Shaping a small helical binder for the yeast dehydratase CHA1

The target is CHA1, the catabolic L-serine/threonine dehydratase of Saccharomyces cerevisiae. The site considered here takes in the start of its chain, the faces of several helices and some neighbouring loop and strand residues. Every structure and outcome below comes from computation, and none has been measured in an experiment.

The target sequence is: SIVYNKTPLLRQFFPGKASAQFFLKYECLQPSGSFKSRGIGNLIMKSAIRIQKDGKRSPQVFASSGGNAGFAAATACQRLSLPCTVVVPTATKKRMVDKIRNTGAQVIVSGAYWKEADTFLKTNVMNKIDSQVIEPIYVHPFDNPDIWEGHSSMIDEIVQDLKSQHISVNKVKGIVCSVGGGGLYNGIIQGLERYGLADRIPIVGVETNGCHVFNTSLKIGQPVQFKKITSIATSLGTAVISNQTFEYARKYNTRSVVIEDKDVIETCLKYTHQFNMVIEPACGAALHLGYNTKILENALGSKLAADDIVIIIACGGSSNTIKDLEEALDSMRKKDTPVIEVADNFIFPEKNIVNLKSA

The starting design, an 87-residue minibinder, is: MDPEVQKRIDEFRKRVEEVWKKAQELFDKGNTEEAMEILLDLYLEIMKFYEETGDSRFLDIALEVMERILKLEEEAREKAYEELLKR

In silico complex, binder last:
Amino acid sequence: SIVYNKTPLLRQFFPGKASAQFFLKYECLQPSGSFKSRGIGNLIMKSAIRIQKDGKRSPQVFASSGGNAGFAAATACQRLSLPCTVVVPTATKKRMVDKIRNTGAQVIVSGAYWKEADTFLKTNVMNKIDSQVIEPIYVHPFDNPDIWEGHSSMIDEIVQDLKSQHISVNKVKGIVCSVGGGGLYNGIIQGLERYGLADRIPIVGVETNGCHVFNTSLKIGQPVQFKKITSIATSLGTAVISNQTFEYARKYNTRSVVIEDKDVIETCLKYTHQFNMVIEPACGAALHLGYNTKILENALGSKLAADDIVIIIACGGSSNTIKDLEEALDSMRKKDTPVIEVADNFIFPEKNIVNLKSA
Amino acid sequence: MDPEVQKRIDEFRKRVEEVWKKAQELFDKGNTEEAMEILLDLYLEIMKFYEETGDSRFLDIALEVMERILKLEEEAREKAYEELLKR
Repeated sequence: SIVYNKTPLLRQFFPGKASAQFFLKYECLQPSGSFKSRGIGNLIMKSAIRIQKDGKRSPQVFASSGGNAGFAAATACQRLSLPCTVVVPTATKKRMVDKIRNTGAQVIVSGAYWKEADTFLKTNVMNKIDSQVIEPIYVHPFDNPDIWEGHSSMIDEIVQDLKSQHISVNKVKGIVCSVGGGGLYNGIIQGLERYGLADRIPIVGVETNGCHVFNTSLKIGQPVQFKKITSIATSLGTAVISNQTFEYARKYNTRSVVIEDKDVIETCLKYTHQFNMVIEPACGAALHLGYNTKILENALGSKLAADDIVIIIACGGSSNTIKDLEEALDSMRKKDTPVIEVADNFIFPEKNIVNLKSA
Repeated sequence: MDPEVQKRIDEFRKRVEEVWKKAQELFDKGNTEEAMEILLDLYLEIMKFYEETGDSRFLDIALEVMERILKLEEEAREKAYEELLKR
């Protein structure tokens, strides 16, 4: 596609005793450096096509993320020659602001955190456009069907690459992906559904402690909202998941794993050292299961044979430097005990309070 | 080899070529959505047999259909992008 790349699916050899064959899907090679190019690019293209077919108004794109979603929107608009405005929170690193500006997008710094930036975008930016001439395309970071559809294209590529490598899809025993708001997960499910594989290939959804909304929602049996986010994995740091993500996890046998920030940062640094690729904590959370197959086997509920295949989505992202990760790790090593958030860290949506039965 | 399974594989291979030709005609006429829909419908039908039988030859045929879907999806996006730029 013009807005995203086909990315390689390559065998990854992790150090130690092999218990399965790991393949990485290299979404870090996307135009914006992450899988976000697929879904956000698809949303923008499909929205522009709908506006074009109407013939009355010009599209302009609006996003409110200072991270991978905002950068993906700006990158897609650069490629499509569409006007793009991104409102980012004040805490957004200068490096990310500069990257977004370098695409040609207008960047406005406003709001202490995402919700305030999003409110400013809607009330102070989008509200001021001439709606008789301009039709806005609002880019949500994860919760839109066109975003999920775009992300699902990675499954088409995975299936094609397995075929070209003469690998039976029956050997795939799991797909590992990080879960923030659930957009990537929803896309993977939709791709697997297209191939009739969603009931056959379990997804292992990985989060970090402190932003583990998906895990908590599954354990409790209803969607939850966290009052605050305390993990270093800012790309996973949403207080809620998509309703669709919960519905898919209930429909399919999805597994959930929560990793500590310290372990994720160590994995990021170890991977960079061993394979010369800088990854952010969200990506490192998924890769951690490649380094620690016991955790993976426990999540899957079975031992993996030497010829079993596990696919890890290397989701990408560019929110951290090596120095940032080293400093965070040093800070954590000086404290021997991590802070564990408990039951008062979240609230239940009123209309979805139910008790699920354990097996 | 199960003769009934082989018969179904032969039938699907023939249908793939027939549906592909129809899809290309629809695509050339600008009916991109219908072209994608008939290819996707065929793909899903073949995958149902793969699910029921476990025979990887159905998956192989389905993957051939999906490759054609992906090709048309790319061409459709490129045409839409080109038309967007004409404005």

Each step makes one or more swaps in the best binder so far, called the reference. At the outset this is the starting design, which cannot be placed on the target with any confidence.

Would p.Leu59Trp + p.Met66Phe bind the target less well than the reference? No, it is predicted to do just as poorly. Both swaps put aromatic rings on the binder's third helix, but neither design settles into a reliable position, so there are no contacts to compare. The starting design stays.

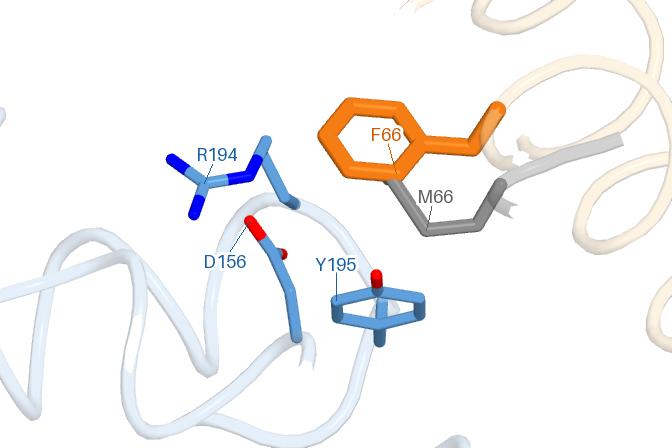
The p.Met66Phe swap, with the old side chain in gray, the new one in orange, and target Asp156, Arg194 and Tyr195 in blue. In every panel, a dashed line is a polar contact in that particular model; only those that persist from model to model count as bonds in the text.

Does p.Arg77Tyr + p.Ala80Val enhance affinity, reduce it or leave it alone? It leaves the predicted affinity as poor as before. Farther along the third helix, a positive charge gives way to a ring and a methyl group to a branched side chain. The binder still finds no convincing place on the target, and both swaps are dropped.

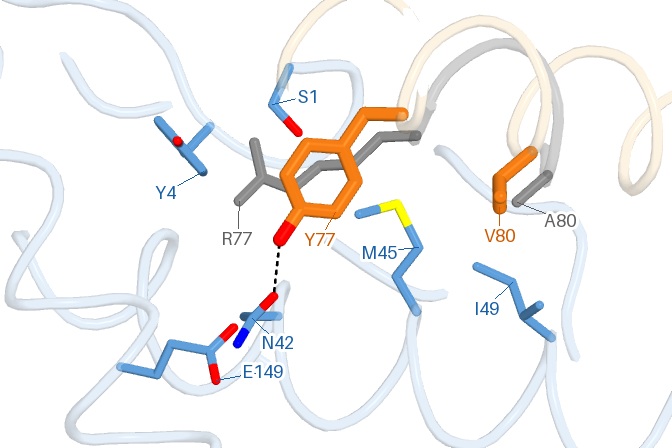
The p.Arg77Tyr + p.Ala80Val swaps, with target Ser1, Tyr4, Asn42, Met45, Ile49 and Glu149.

Which binds more strongly, p.Leu63Phe + p.Leu84Trp or the reference? The variant is predicted to be far stronger. Where the leucines had no dependable placement, the new rings on the third helix each find a patch. Binder Phe63 rests against target Ala48, Gln52, Pro59 and Leu82, while binder Trp84 lies against target Val159, Val169, Tyr195 and Leu197.

Both patches are largely nonpolar, and broad rings can cover more of such a surface than leucine can. Two anchors about six helical turns apart plausibly fix the orientation of the whole helix, though the credit cannot be divided between them. This variant becomes the reference.

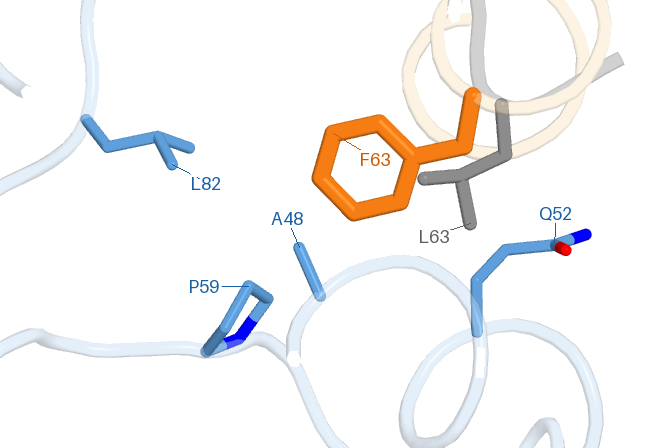
The p.Leu63Phe swap, with the old binder laid onto the new pose, beside target Ala48, Gln52, Pro59 and Leu82.

Could p.Ser56Leu cost the binder some of its grip? Yes, the modelled grip loosens. Binder Ser56, at the start of the third helix, has no lasting partner, whereas leucine leans on target Lys56. Other contacts appear too, including a hydrogen bond from binder Tyr50 to target Ser58. However, binder Leu70 leaves target Ile49, and binder Arg77 loses its salt bridge to target Asp156. These distant losses may outweigh the gains, and the swap is discarded.

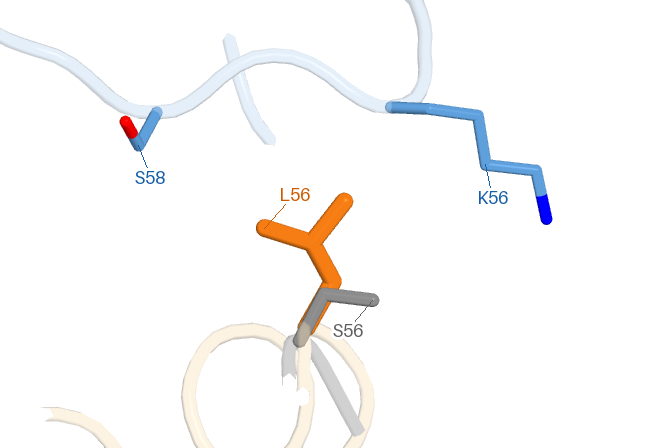
The p.Ser56Leu swap, with target Lys56 and Ser58.

Would p.Asp60Glu bind less well than the reference? Yes, it is predicted to bind less well. Binder Asp60, on the third helix, only grazes target Gln52, and glutamate carries the same charge one carbon farther to make fuller contact. Meanwhile binder Trp84 loses target Val169, and binder Arg87 comes near the likewise positive target Arg200. A less well seated tryptophan may be the cost, so Asp60 stays.

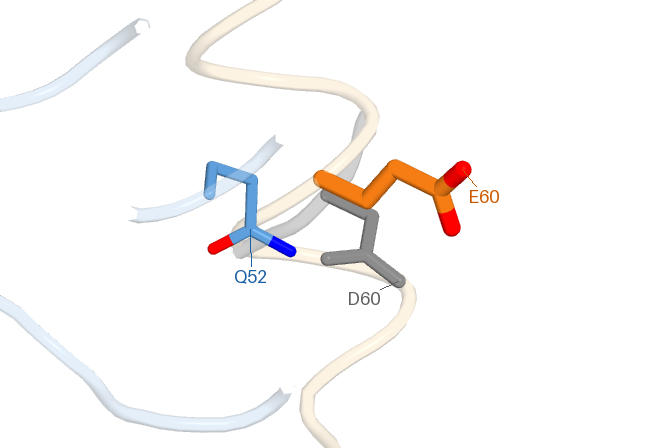
The p.Asp60Glu swap, with target Gln52.

Is p.Leu40Phe + p.Met66Leu affinity-enhancing, affinity-reducing or neutral? It is computed to be about neutral. On the second helix, binder Phe40 keeps the leucine's contact with target Ile2 and adds target Arg79. On the third, binder Leu66 holds target Met45 and Ile49 but misses target Leu80, which methionine reaches. Elsewhere, salt bridges form to target Lys46 and Lys56, while binder Leu70 slips off target Met45 and Ile49. Gains and losses seem to cancel, and the reference is unchanged.

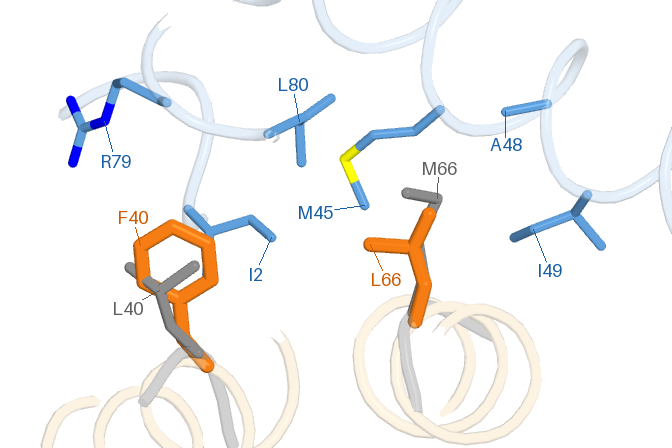
The p.Leu40Phe + p.Met66Leu swaps, with target Ile2, Met45, Ala48, Ile49, Arg79 and Leu80.

Which holds the target more strongly, p.Leu59Pro + p.Glu83Asp or the reference? The reference does, according to the prediction. Binder Leu59 sits against target Ser58, whereas proline merely brushes target Gln52 and, lacking a backbone amide hydrogen, may unsettle the third helix. Near that helix's other end, the shorter Asp83 keeps a backbone hydrogen bond to target Lys163 but loses the glutamate's salt bridge to it. Either swap could be responsible, and neither is kept.

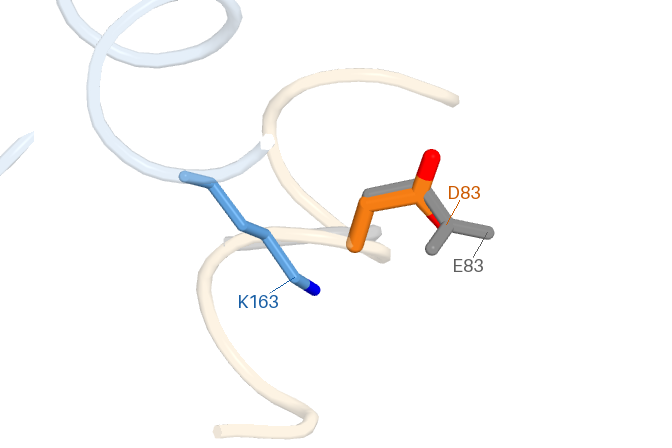
The p.Glu83Asp swap, with target Lys163.

Could p.Ser56Arg + p.Tyr81Leu + p.Leu85Glu weaken the binder's hold? No, the predicted hold tightens slightly. Unlike serine, binder Arg56 reaches a target loop, lying against Lys56 and hydrogen bonding to the backbone of Gly55, Lys56 and Arg57. Backbone carbonyls can accept hydrogen bonds from arginine even in a loop whose side chains are positive.

At the far end of the third helix, binder Leu81 touches target Arg194 as well as Tyr195, the tyrosine's old partner, while binder position 85 has no lasting contact before or after. Binder Trp84 gains a hydrogen bond to the backbone of target Tyr195, and binder Glu83 loses its backbone bond to target Lys163. No single swap can claim the small gain, and all three pass into the new reference.

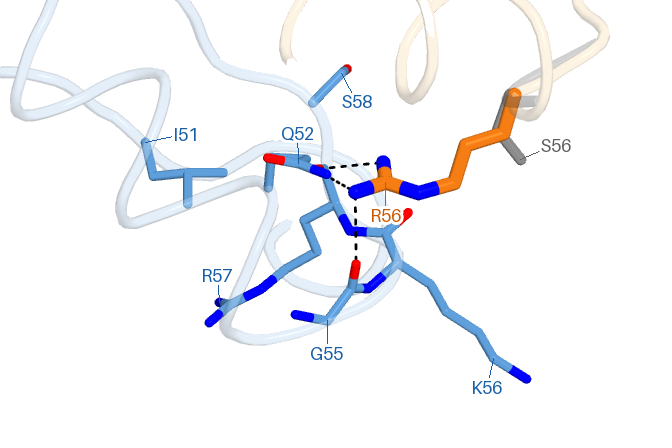
The p.Ser56Arg swap, with target Ile51, Gln52, Gly55, Lys56, Arg57 and Ser58.

Would p.Arg56Leu + p.Asp60Arg + p.Met66Leu bind less well than this reference? No, it is expected to bind about as well. Binder Leu56 still touches target Lys56, but its side chain cannot hydrogen bond to the loop, and binder Leu66 again misses target Leu80. Binder Arg60 meets target Gln52 more fully than aspartate does. That might compensate, although fuller contact there did not help glutamate, so the contacts leave the tie partly unexplained. None of these swaps is adopted.

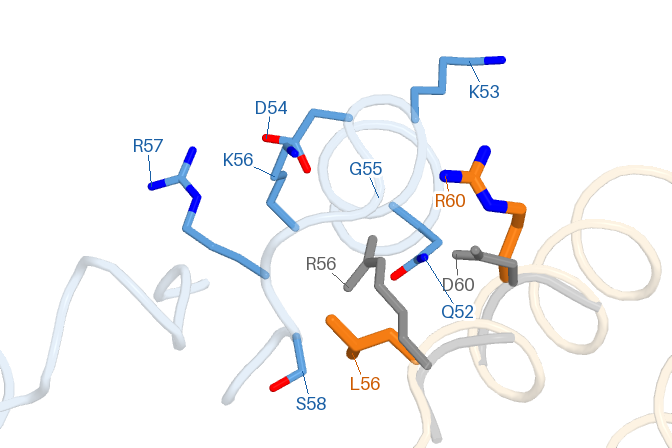
The p.Arg56Leu + p.Asp60Arg swaps, with the target stretch from Gln52 to Ser58.

Does p.Met66Leu by itself raise affinity, lower it or make no difference? It lowers the predicted affinity. Leucine keeps target Met45 and Ile49 but gives up target Leu80. Binder Glu51 and Leu59 also let go of target Ser81 and Ser58, respectively, and new salt bridges to target Lys46 and Glu149 do not rescue the design. The longer, more flexible methionine probably fits this surface better, which suggests that companion swaps masked the cost in earlier steps. Binder Met66 stays.

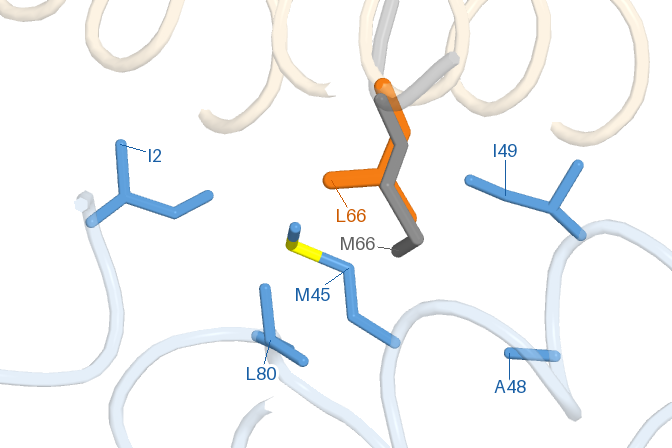
The p.Met66Leu swap, with target Ile2, Met45, Ala48, Ile49 and Leu80.

Which is the stronger binder, p.Leu40Phe + p.Met66Leu + p.Ala80Val or the reference? Neither, as they look about equivalent in the prediction. Binder Phe40 adds target Arg79, and binder Val80 meets target Gln160 and Tyr195, where alanine only skims the tyrosine. This extra packing may offset the loss of target Leu80 by binder Leu66 and of hydrogen bonds to target Ser81 and Arg57. The reference stands.

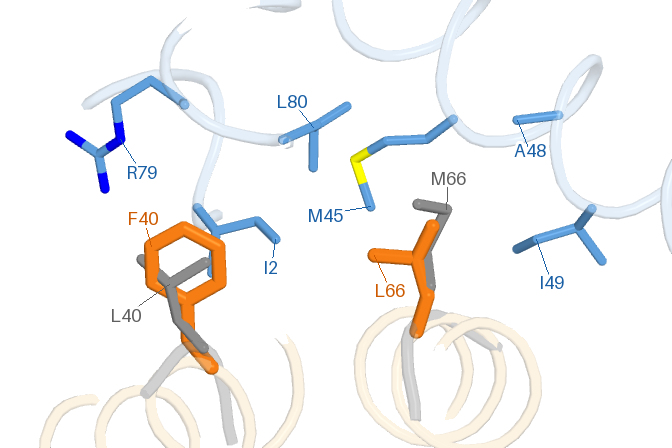
The p.Leu40Phe + p.Met66Leu swaps, drawn with target Ile2, Met45, Ala48, Ile49, Arg79 and Leu80.

Could p.Met36Leu + p.Glu74Trp + p.Ala80Asn loosen the grip? No, the computed grip stays much as before. Binder position 36, on the second helix, only brushes the start of the target chain with either side chain. Binder Trp74 finds no steady partner, whereas glutamate lightly touches target Lys46. Binder Asn80 does form hydrogen bonds, to target Tyr195 and the backbone of target Asp156, while binder Met66 loses target Leu80. New hydrogen bonds may bring little when they replace bonds to water. These swaps are left behind.

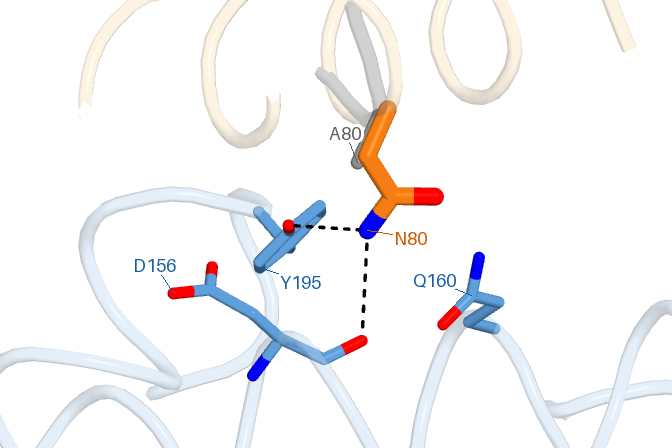
The p.Ala80Asn swap, with target Asp156, Gln160 and Tyr195.

Would p.Leu40Phe alone bind less well than the reference? No, it is predicted to bind slightly better. Binder Phe40 lies against target Ile2 as leucine does, this time without reaching target Arg79. Binder Arg56 gains packing against target Arg57, though binder Arg87 approaches the like charge of target Arg200. The ring may cover the isoleucine a little better, but the contacts give no clear cause. The swap joins the reference.

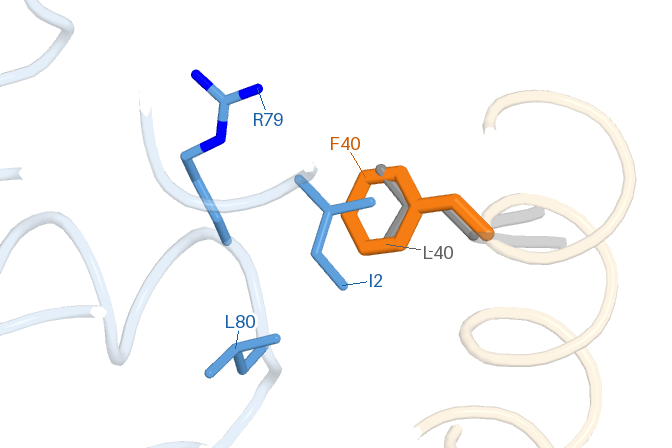
The p.Leu40Phe swap, with target Ile2, Arg79 and Leu80.

Does p.Arg56Trp enhance affinity, reduce it or leave it unchanged? It reduces the modelled affinity. Binder Arg56 hydrogen bonds to the backbone of target Gly55 and Arg57 and lies along target Lys56 and Arg57, whereas tryptophan scarcely reaches target Gly55. The rigid ring apparently cannot follow the loop as the flexible arginine does, so Arg56 stays.

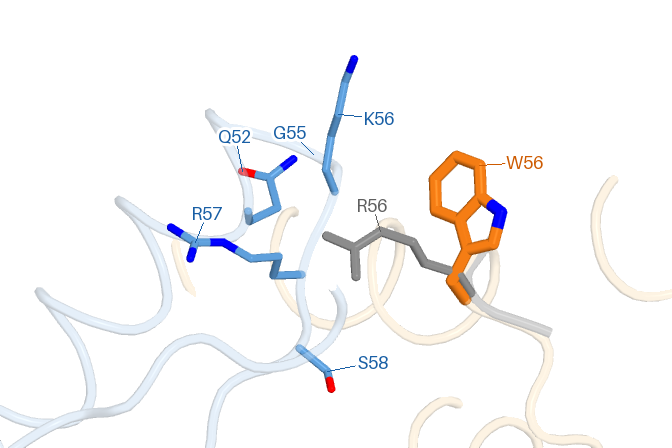
The p.Arg56Trp swap, with target Gln52, Gly55, Lys56, Arg57 and Ser58.

The best design overall carries p.Leu40Phe + p.Ser56Arg + p.Leu63Phe + p.Tyr81Leu + p.Leu84Trp + p.Leu85Glu. It has a confidently modelled interface and is predicted to bind far better than the starting design.

Its sequence is: MDPEVQKRIDEFRKRVEEVWKKAQELFDKGNTEEAMEILFDLYLEIMKFYEETGDRRFLDIAFEVMERILKLEEEAREKALEEWEKR

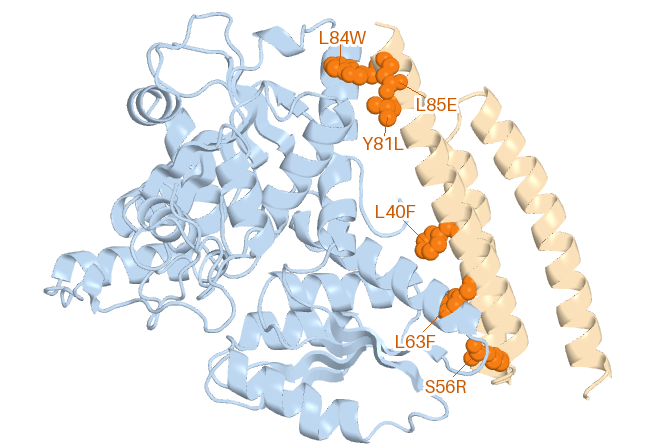
The whole final complex, with the target in pale blue, the binder in pale orange and the side chains that differ from the start as orange spheres.

Above all, the predictions favor a long helix with an aromatic side chain on each of two nonpolar patches: binder Phe63 by target Ala48, Pro59 and Leu82, and binder Trp84 by target Val159, Val169, Tyr195 and Leu197. Between them, binder Met66 and Leu70 cover target Met45 and Ile49. Salt bridges line this face, joining binder Glu67, Arg77 and Glu83 to target Lys53, Asp156 and Lys163, respectively. Smaller predicted gains come from binder Phe40 against target Ile2, and from a group of swaps that includes binder Arg56 on the target's loop backbone and binder Leu81 beside target Arg194 and Tyr195.

As single swaps in the binder, the predictions disfavor leucine or tryptophan at 56, glutamate at 60 and leucine at 66, and they also disfavor proline at 59 combined with aspartate at 83. They favor adding a local contact only when the rest of the interface stays well seated.